The surface that this nanobody covered on its target, an OmpA-OmpF porin of the OOP family from Saprospirales, ran from a helix rich in charged side chains, across a largely nonpolar strand, to a polar loop.

Target sequence: MLRTLLFLTFLCTCVCAQAQNTISPTDQDYQISIFFGGGSYYIDQEQATRLRDFLDGIPDIKGYEVEVQGHTDDIGNRDYNLRLSDYRTRSVKERLIAYPVPEGAIHLLPLGEDSPSFDNATWKGKLSNRRVDIIFRRVVI

Starting nanobody: QLQLVESGGGLVQAGGSMRLSCAASRNVDLPYMGWHRQAPGKQRELVAKIIFSFIDYADSVKGRFTISRDNTKNTVYLQMNSLKVEDTAVYYCAAVDTKSRRLYWGQGTQVTVSS

The two are predicted to dock like this:
Amino acid sequence: MLRTLLFLTFLCTCVCAQAQNTISPTDQDYQISIFFGGGSYYIDQEQATRLRDFLDGIPDIKGYEVEVQGHTDDIGNRDYNLRLSDYRTRSVKERLIAYPVPEGAIHLLPLGEDSPSFDNATWKGKLSNRRVDIIFRRVVI
Amino acid sequence: QLQLVESGGGLVQAGGSMRLSCAASRNVDLPYMGWHRQAPGKQRELVAKIIFSFIDYADSVKGRFTISRDNTKNTVYLQMNSLKVEDTAVYYCAAVDTKSRRLYWGQGTQVTVSS
């Protein structure tokens, strides 16, 4: 039954037994993490390619608000790491604008070391915290 | 819920000065506070931000605007000098709670610069 309704919709025929008027928009959030070297806010070519491929996969990208969360590991003091995370978020923002993503839709959250997603007690956790999380959330009006 | 309350907007002649204030309704750790503005028909843009001890300005306001904060309160100020008609906008306070990963906005205050 559902398959028949889909085919009738595509064929645009007058024999449609019913019109389904409820269309659920895709409410899927999209997220990618971009990783950095220690003390660095440079986006290398591998990460830049990953980001472009990710953006290419987002349908109707201008229908999203974008949150750019900058993280560091716990090496260095808190104010240094807040500044480093700010520079990381700005590096990502520059690439988003160039794609393009509307600047007014981009929100930067430089978090420094304050909200680690990985355990800073391990070296692997420290490396994983050297990142920016880019989160596309559908604007719902 | 955390609220940001702006004050100090209004009408001022070009070349004049104005000071905006923004206070957080609760005493929470807010290492990031800043000011954005939105002119009619334009997107909201960053004006100035303070992140702990670091300050950054939009190029269009460098040398004219000064952001500062009261370390004993969650209050941030924007001193605006040598105002231009192009500075006319609604000015919004923003803050980031880095522990909860939340961005907060104020309701905005109108600044109008007349020639």

All structures and outcomes described here were computed, and none was measured in an experiment. Residues are numbered sequentially along each chain, not by an antibody scheme.

In the starting model, the nanobody's CDR2 lay against the target helix from D79 to R90. CDR1 reached target R78 and L82 on that helix and P110 on the strand, while CDR3 followed the target's strand and loop from H107 to S117. Each trial made one mutation in the best design so far and was compared with it.

Trial 1, P31Y in CDR1, came out far behind in the prediction. The proline had rested against target L82, and the tyrosine variant could not be placed on the target with confidence. Proline is compact and restricts a loop's backbone, so a large aromatic ring may have crowded the helix, changed the shape of CDR1, or both.

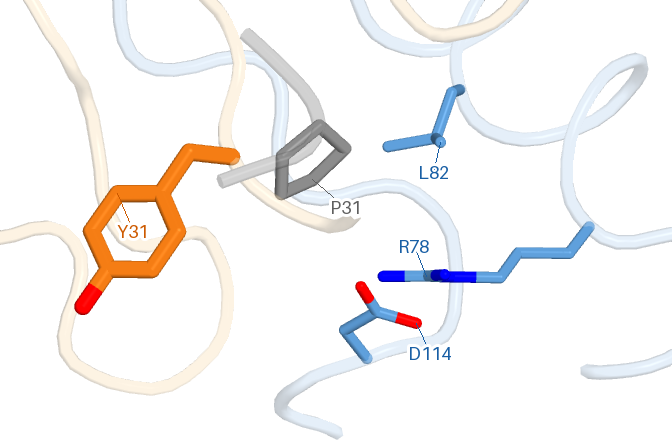
P31Y laid onto the earlier design's pose near target R78, L82 and D114, with the old side chain in gray, the new one in orange and target residues in blue. These views use one predicted model apiece and draw its polar contacts as dashes; a bond that most other predictions lack is treated as absent in the text.

Trial 2 made T98A in CDR3, which was expected to reduce affinity sharply. The threonine had packed against target L111 and D114 and hydrogen-bonded to D114, while its backbone bonded to target S115. No reliable complex emerged with alanine, which lacks the hydroxyl and some of the bulk that probably secured CDR3 to this loop.

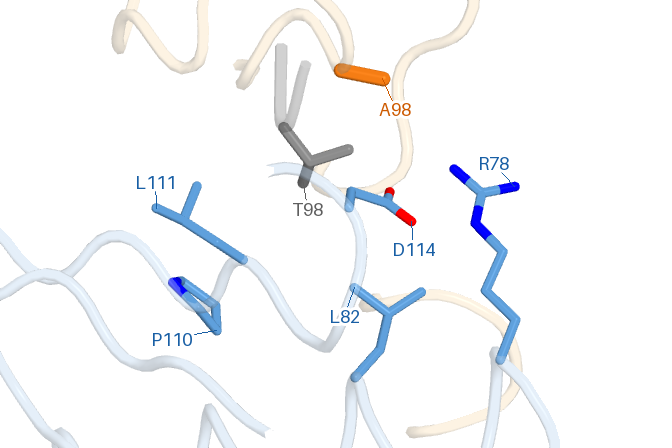
T98A overlaid on the earlier pose, with target P110, L111 and D114 among the residues drawn.

In trial 3, K49H in CDR2 underperformed badly in silico. The lysine had formed a salt bridge with target D86, despite lying near the positive charge of target R90. Histidine is shorter and mostly uncharged at neutral pH, so loss of that bridge may explain why the variant had no well-defined binding mode.

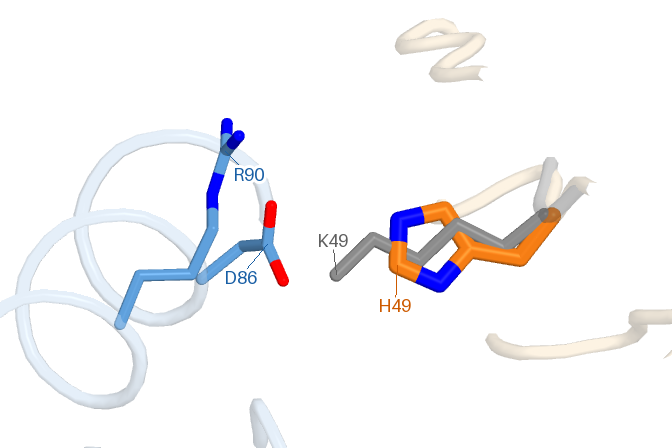
K49H superimposed on the earlier pose beside target D86 and R90.

Trial 4 introduced R101Y in CDR3 and fell far behind in the prediction. The arginine had lain against target L111 and S115, with hydrogen bonds to the S115 backbone and to S117. The tyrosine variant found no dependable placement, perhaps because a rigid ring cannot reproduce the reach and hydrogen bonding of arginine's guanidinium group.

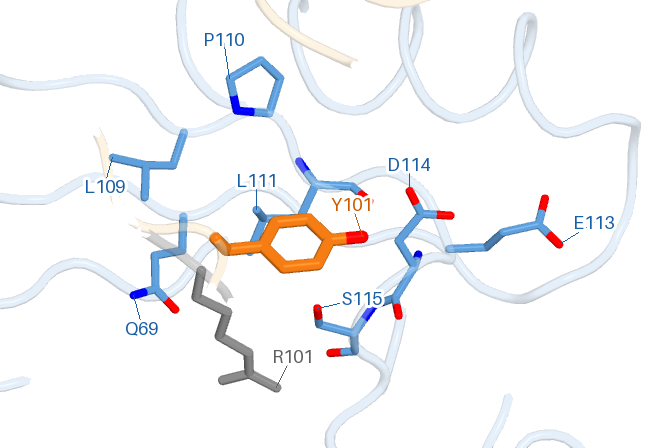
R101Y laid onto the earlier pose, near target Q69, L111, D114 and S115.

Trial 5, Y32L in CDR1, came out ahead in the prediction and was carried forward. Leucine packed against target P110, as tyrosine had. Elsewhere, binder R101 came close to target R131, a pairing of like charges that would hardly be expected to help. The contacts therefore did not explain the gain, although a smaller aliphatic side chain may have fitted the proline ring more comfortably.

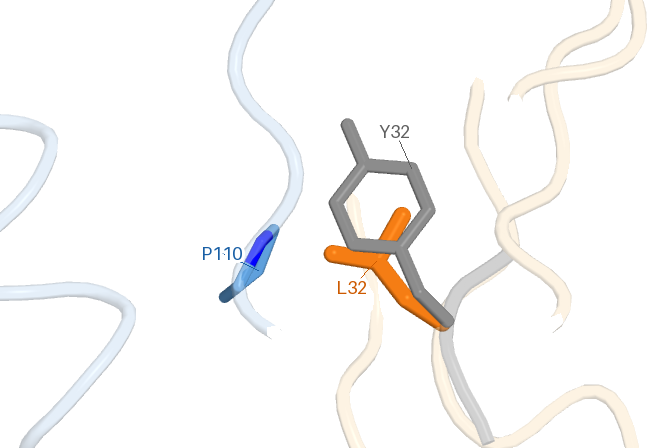
Y32L next to target P110.

Trial 6 added R101W to the design carrying Y32L, and it underperformed by a wide margin in silico. In that background the arginine had hydrogen-bonded to the side chain and backbone of target S115, and to S117. Tryptophan removed the positive charge near target R131, yet gave no trustworthy model of the complex. The polar contacts seemed to be worth more than any relief from repulsion.

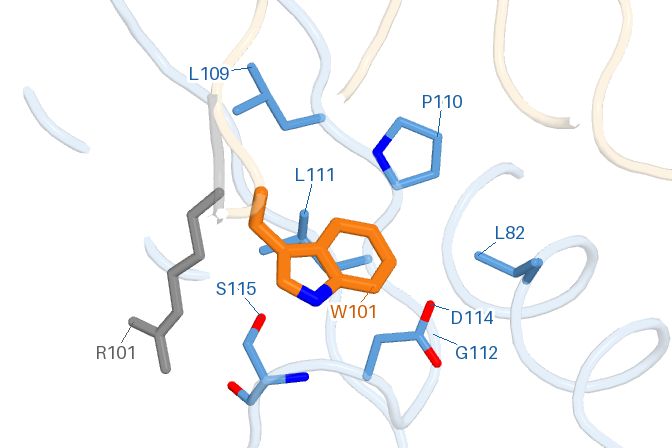
R101W overlaid on the earlier pose, near target L109, L111, D114 and S115.

With L103R in CDR3, trial 7 was expected to reduce affinity greatly. The leucine had covered H107 and L109 on the target strand, and the arginine variant's position on the target was uncertain. Burying a charge without a partner is costly, which probably made arginine a poor match for this largely nonpolar patch.

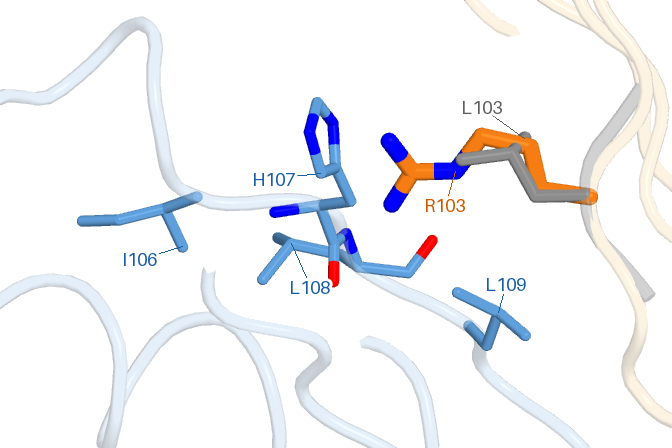
L103R superimposed on the earlier pose alongside target I106, H107, L108 and L109.

Trial 8, I51L in CDR2, outperformed the best design so far in silico, so subsequent trials built on Y32L+I51L. Leucine kept isoleucine's packing against target L82 and D86 and also reached P110, spanning helix and strand. Binder V96 regained a contact with target L109 seen in the starting model, while binder F52 lost one with target R78. The isomers differ in where they branch, so shape rather than size was the likely source of the gain.

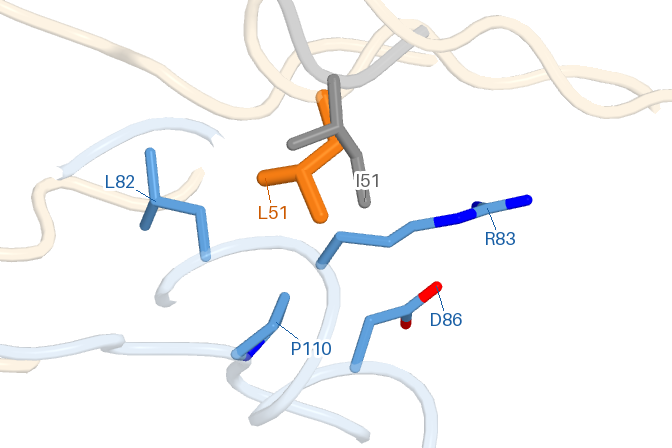
I51L among target L82, R83, D86 and P110.

In trial 9, L103F came out about level in the prediction and was not kept. Phenylalanine lay on target H107 and L109 just as leucine had, and binder W105 picked up a contact with H107. Set beside the arginine result, this suggested that the position needed a hydrophobic side chain but gained little from a larger one.

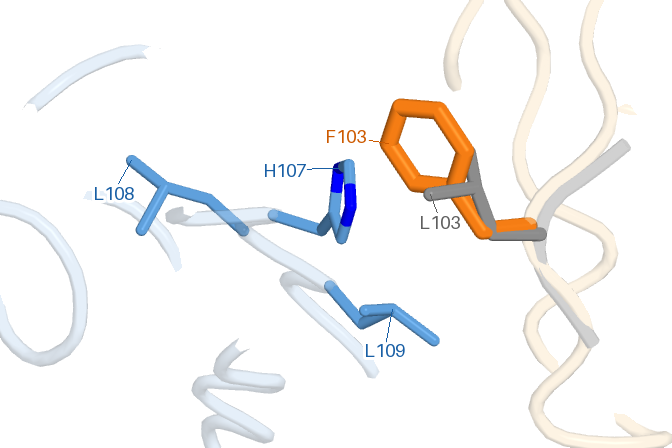
L103F beside target H107, L108 and L109.

Trial 10 made F54P in CDR2, and a large reduction in affinity was expected. The phenyl ring had packed against D79 and R83 on the target helix, and with proline the model did not settle on a clear arrangement. Proline both removes that broad surface and constrains the backbone, and this trial could not separate the two effects.

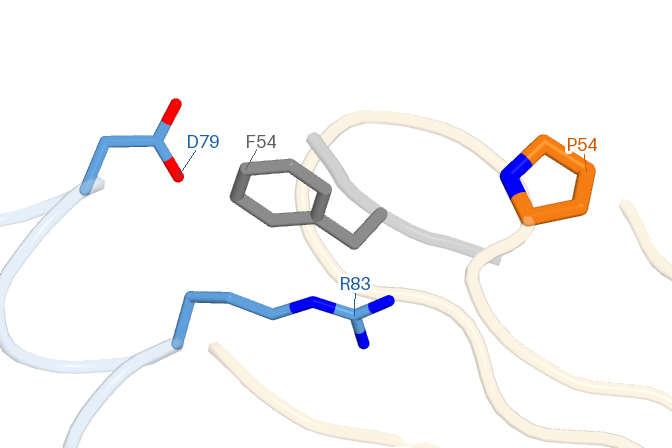
F54P laid onto the earlier pose next to target D79 and R83.

Trial 11, the charge reversal D29K in CDR1, came out behind in the prediction. The aspartate had formed a salt bridge with target R78, whereas lysine made no persistent contact with the target. Binder F52 moved back against R78, but that apparently did not make up for the lost attraction between opposite charges.

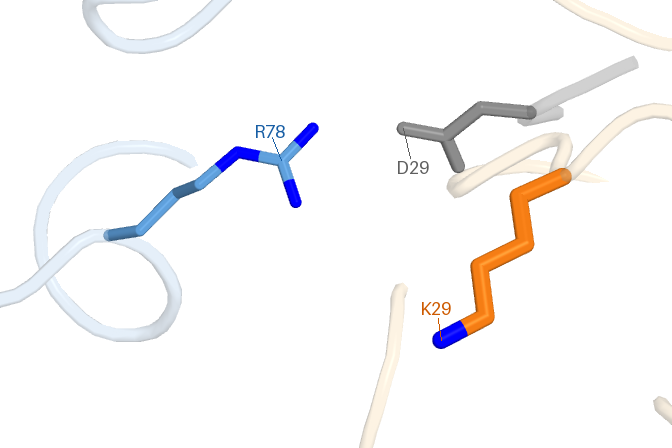
D29K with target R78.

In trial 12, R101H underperformed heavily in silico. Arginine had linked CDR3 to target L111, S115 and S117, and the histidine variant yielded no reliable complex. Histidine can form hydrogen bonds but has much less reach. Tyrosine, tryptophan and histidine had now all fared poorly here, which pointed to a need for a long, flexible hydrogen-bond donor.

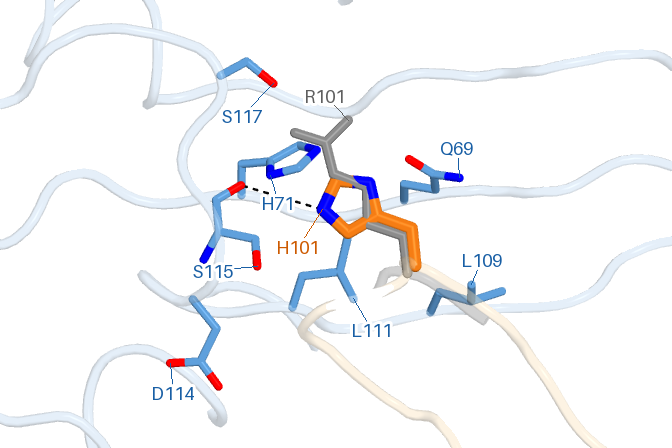
R101H with target Q69, H71, L111, S115 and S117 among the residues drawn.

Trial 13 tested T98H, which was expected to reduce affinity. Histidine preserved threonine's packing against target L111 and D114 and the hydrogen bonds to D114 and S115, and it added a bond to the backbone of target P110. These contacts did not account for the setback. Given the earlier alanine result, the site may have favored a side chain that was both polar and compact.

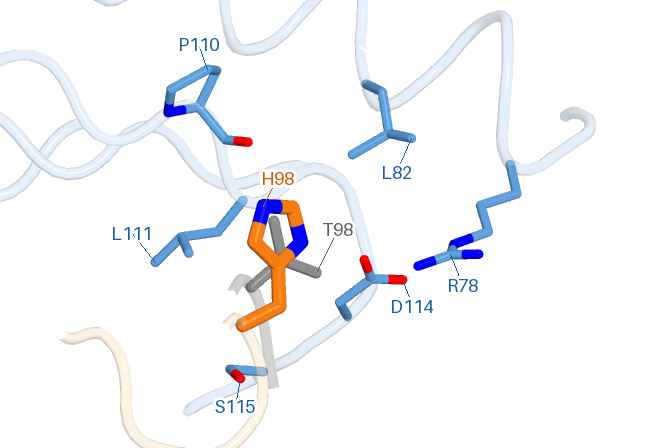
T98H near target P110, L111, D114 and S115.

Trial 14, V96L in CDR3, left predicted affinity essentially unchanged, and the valine stayed. Valine had touched target L109, and the longer leucine extended to P110 and L111 as well. There appeared to be room for either aliphatic residue over the strand, with no evident reward for the wider coverage.

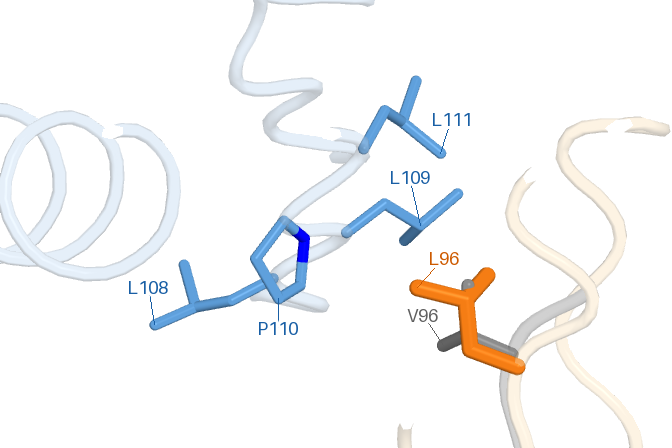
V96L alongside target L108, L109, P110 and L111.

In trial 15, R102K in CDR3 performed on a par with the best design so far in silico and was not adopted. Arginine and lysine each only grazed target L109. Little change was a reasonable result for a swap that conserved charge at the margin of the interface.

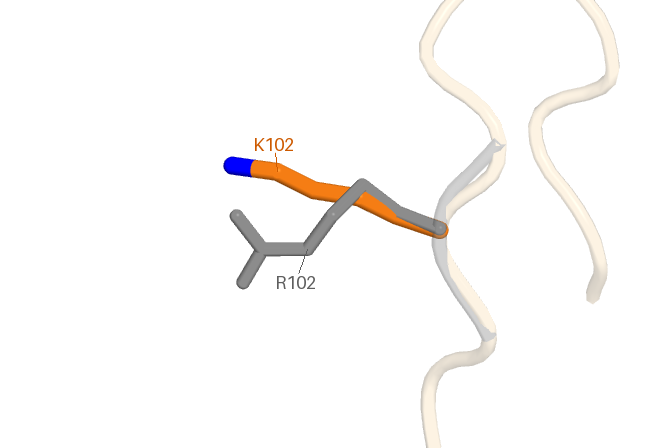
R102K, with no target residue near enough to be drawn.

Trial 16 introduced D56S in CDR2 and came out far behind in the prediction. The aspartate had made a salt bridge with target R90 while sitting close to the like charge of target D86. The variant with a short, neutral serine could not be positioned with any certainty, suggesting that the attraction to R90 had outweighed the repulsion from D86.

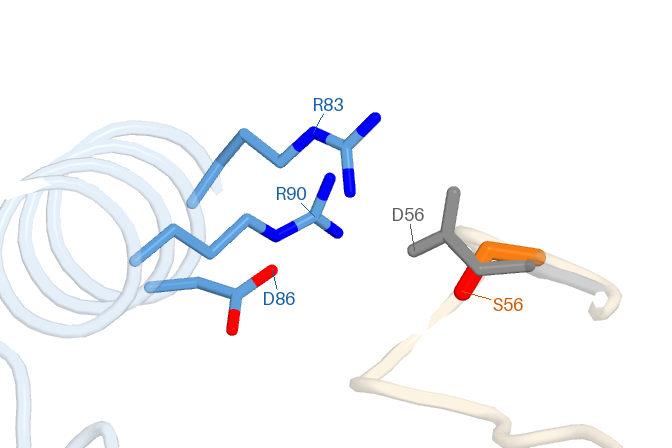
D56S overlaid on the earlier pose beside target R83, D86 and R90.

K49Y, in trial 17, was expected to reduce affinity severely. Tyrosine has no positive charge to replace lysine's salt bridge with target D86, and no convincing bound structure resulted. As with histidine at this position, the missing charge was a plausible cause, though a ring may also have fitted poorly.

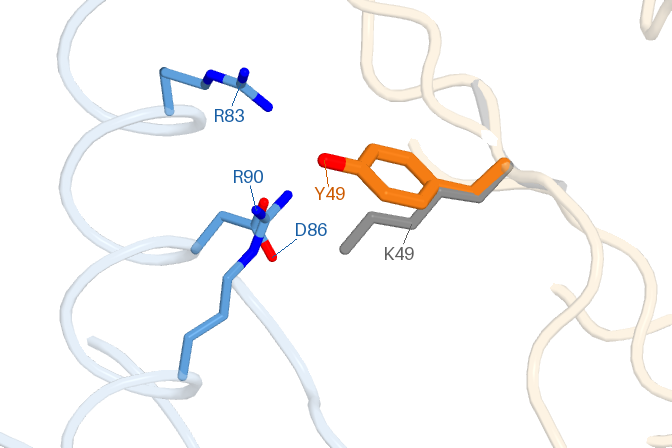
K49Y superimposed on the earlier pose near target R83, D86 and R90.

Trial 18, F52G in CDR2, outperformed the best design so far in silico and was kept. Phenylalanine had packed against target D79 and L82, which glycine only brushed, but the neighboring binder residue S53 gained a backbone hydrogen bond to D79. Glycine permits backbone angles that are unfavorable for other residues. That freedom, or simply the removal of a bulky ring, may have let CDR2 settle better against the helix.

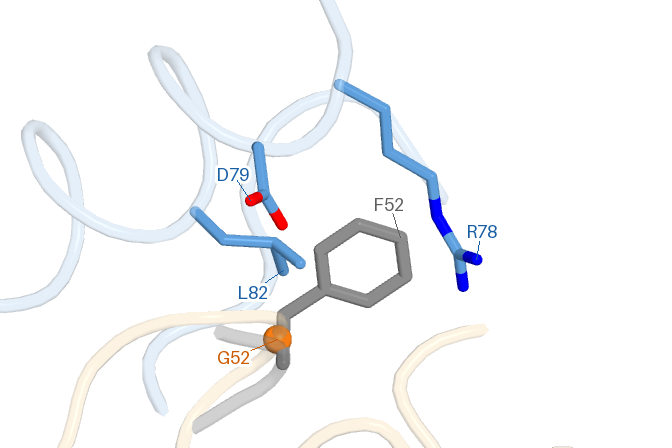
F52G beside target R78, D79 and L82.

The best design overall was Y32L+I51L+F52G, which came out far ahead of the starting nanobody in the prediction and had a confidently modelled interface.

Final nanobody: QLQLVESGGGLVQAGGSMRLSCAASRNVDLPLMGWHRQAPGKQRELVAKILGSFIDYADSVKGRFTISRDNTKNTVYLQMNSLKVEDTAVYYCAAVDTKSRRLYWGQGTQVTVSS

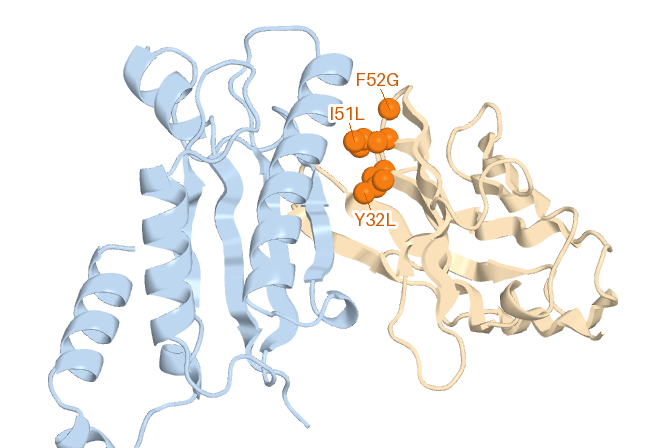
The whole final complex, with the target in pale blue, the binder in pale orange and the side chains changed by Y32L+I51L+F52G as orange spheres.

On the target helix, the predictions favored complementary charges: binder D29 opposite target R78, binder K49 opposite target D86, and binder D56 opposite target R83 and R90. Around these they favored hydrophobic side chains of moderate size, with binder P31 on target L82, binder L32 on target P110, and binder L51 spanning both. The rest of CDR2 did best with the ring of F54 against target D79 and R83, and with glycine at position 52 beside an S53 hydrogen-bonded to D79.

Along the target strand, the models accepted valine or leucine at binder position 96 and leucine or phenylalanine at 103. At the target loop they were more selective, preferring the compact, polar binder T98 against target D114 and the long binder R101 reaching target S115 and S117.

The changes to avoid, by these predictions, were removing or reversing the binder's salt-bridging charges, even where a like charge lay nearby, and placing aromatic rings at 31, 49, 98 or 101, alanine at 98, proline at 54 or arginine at 103. Extra contact alone did not reliably enhance predicted affinity, and each mutation that was kept either reshaped a side chain or made it smaller.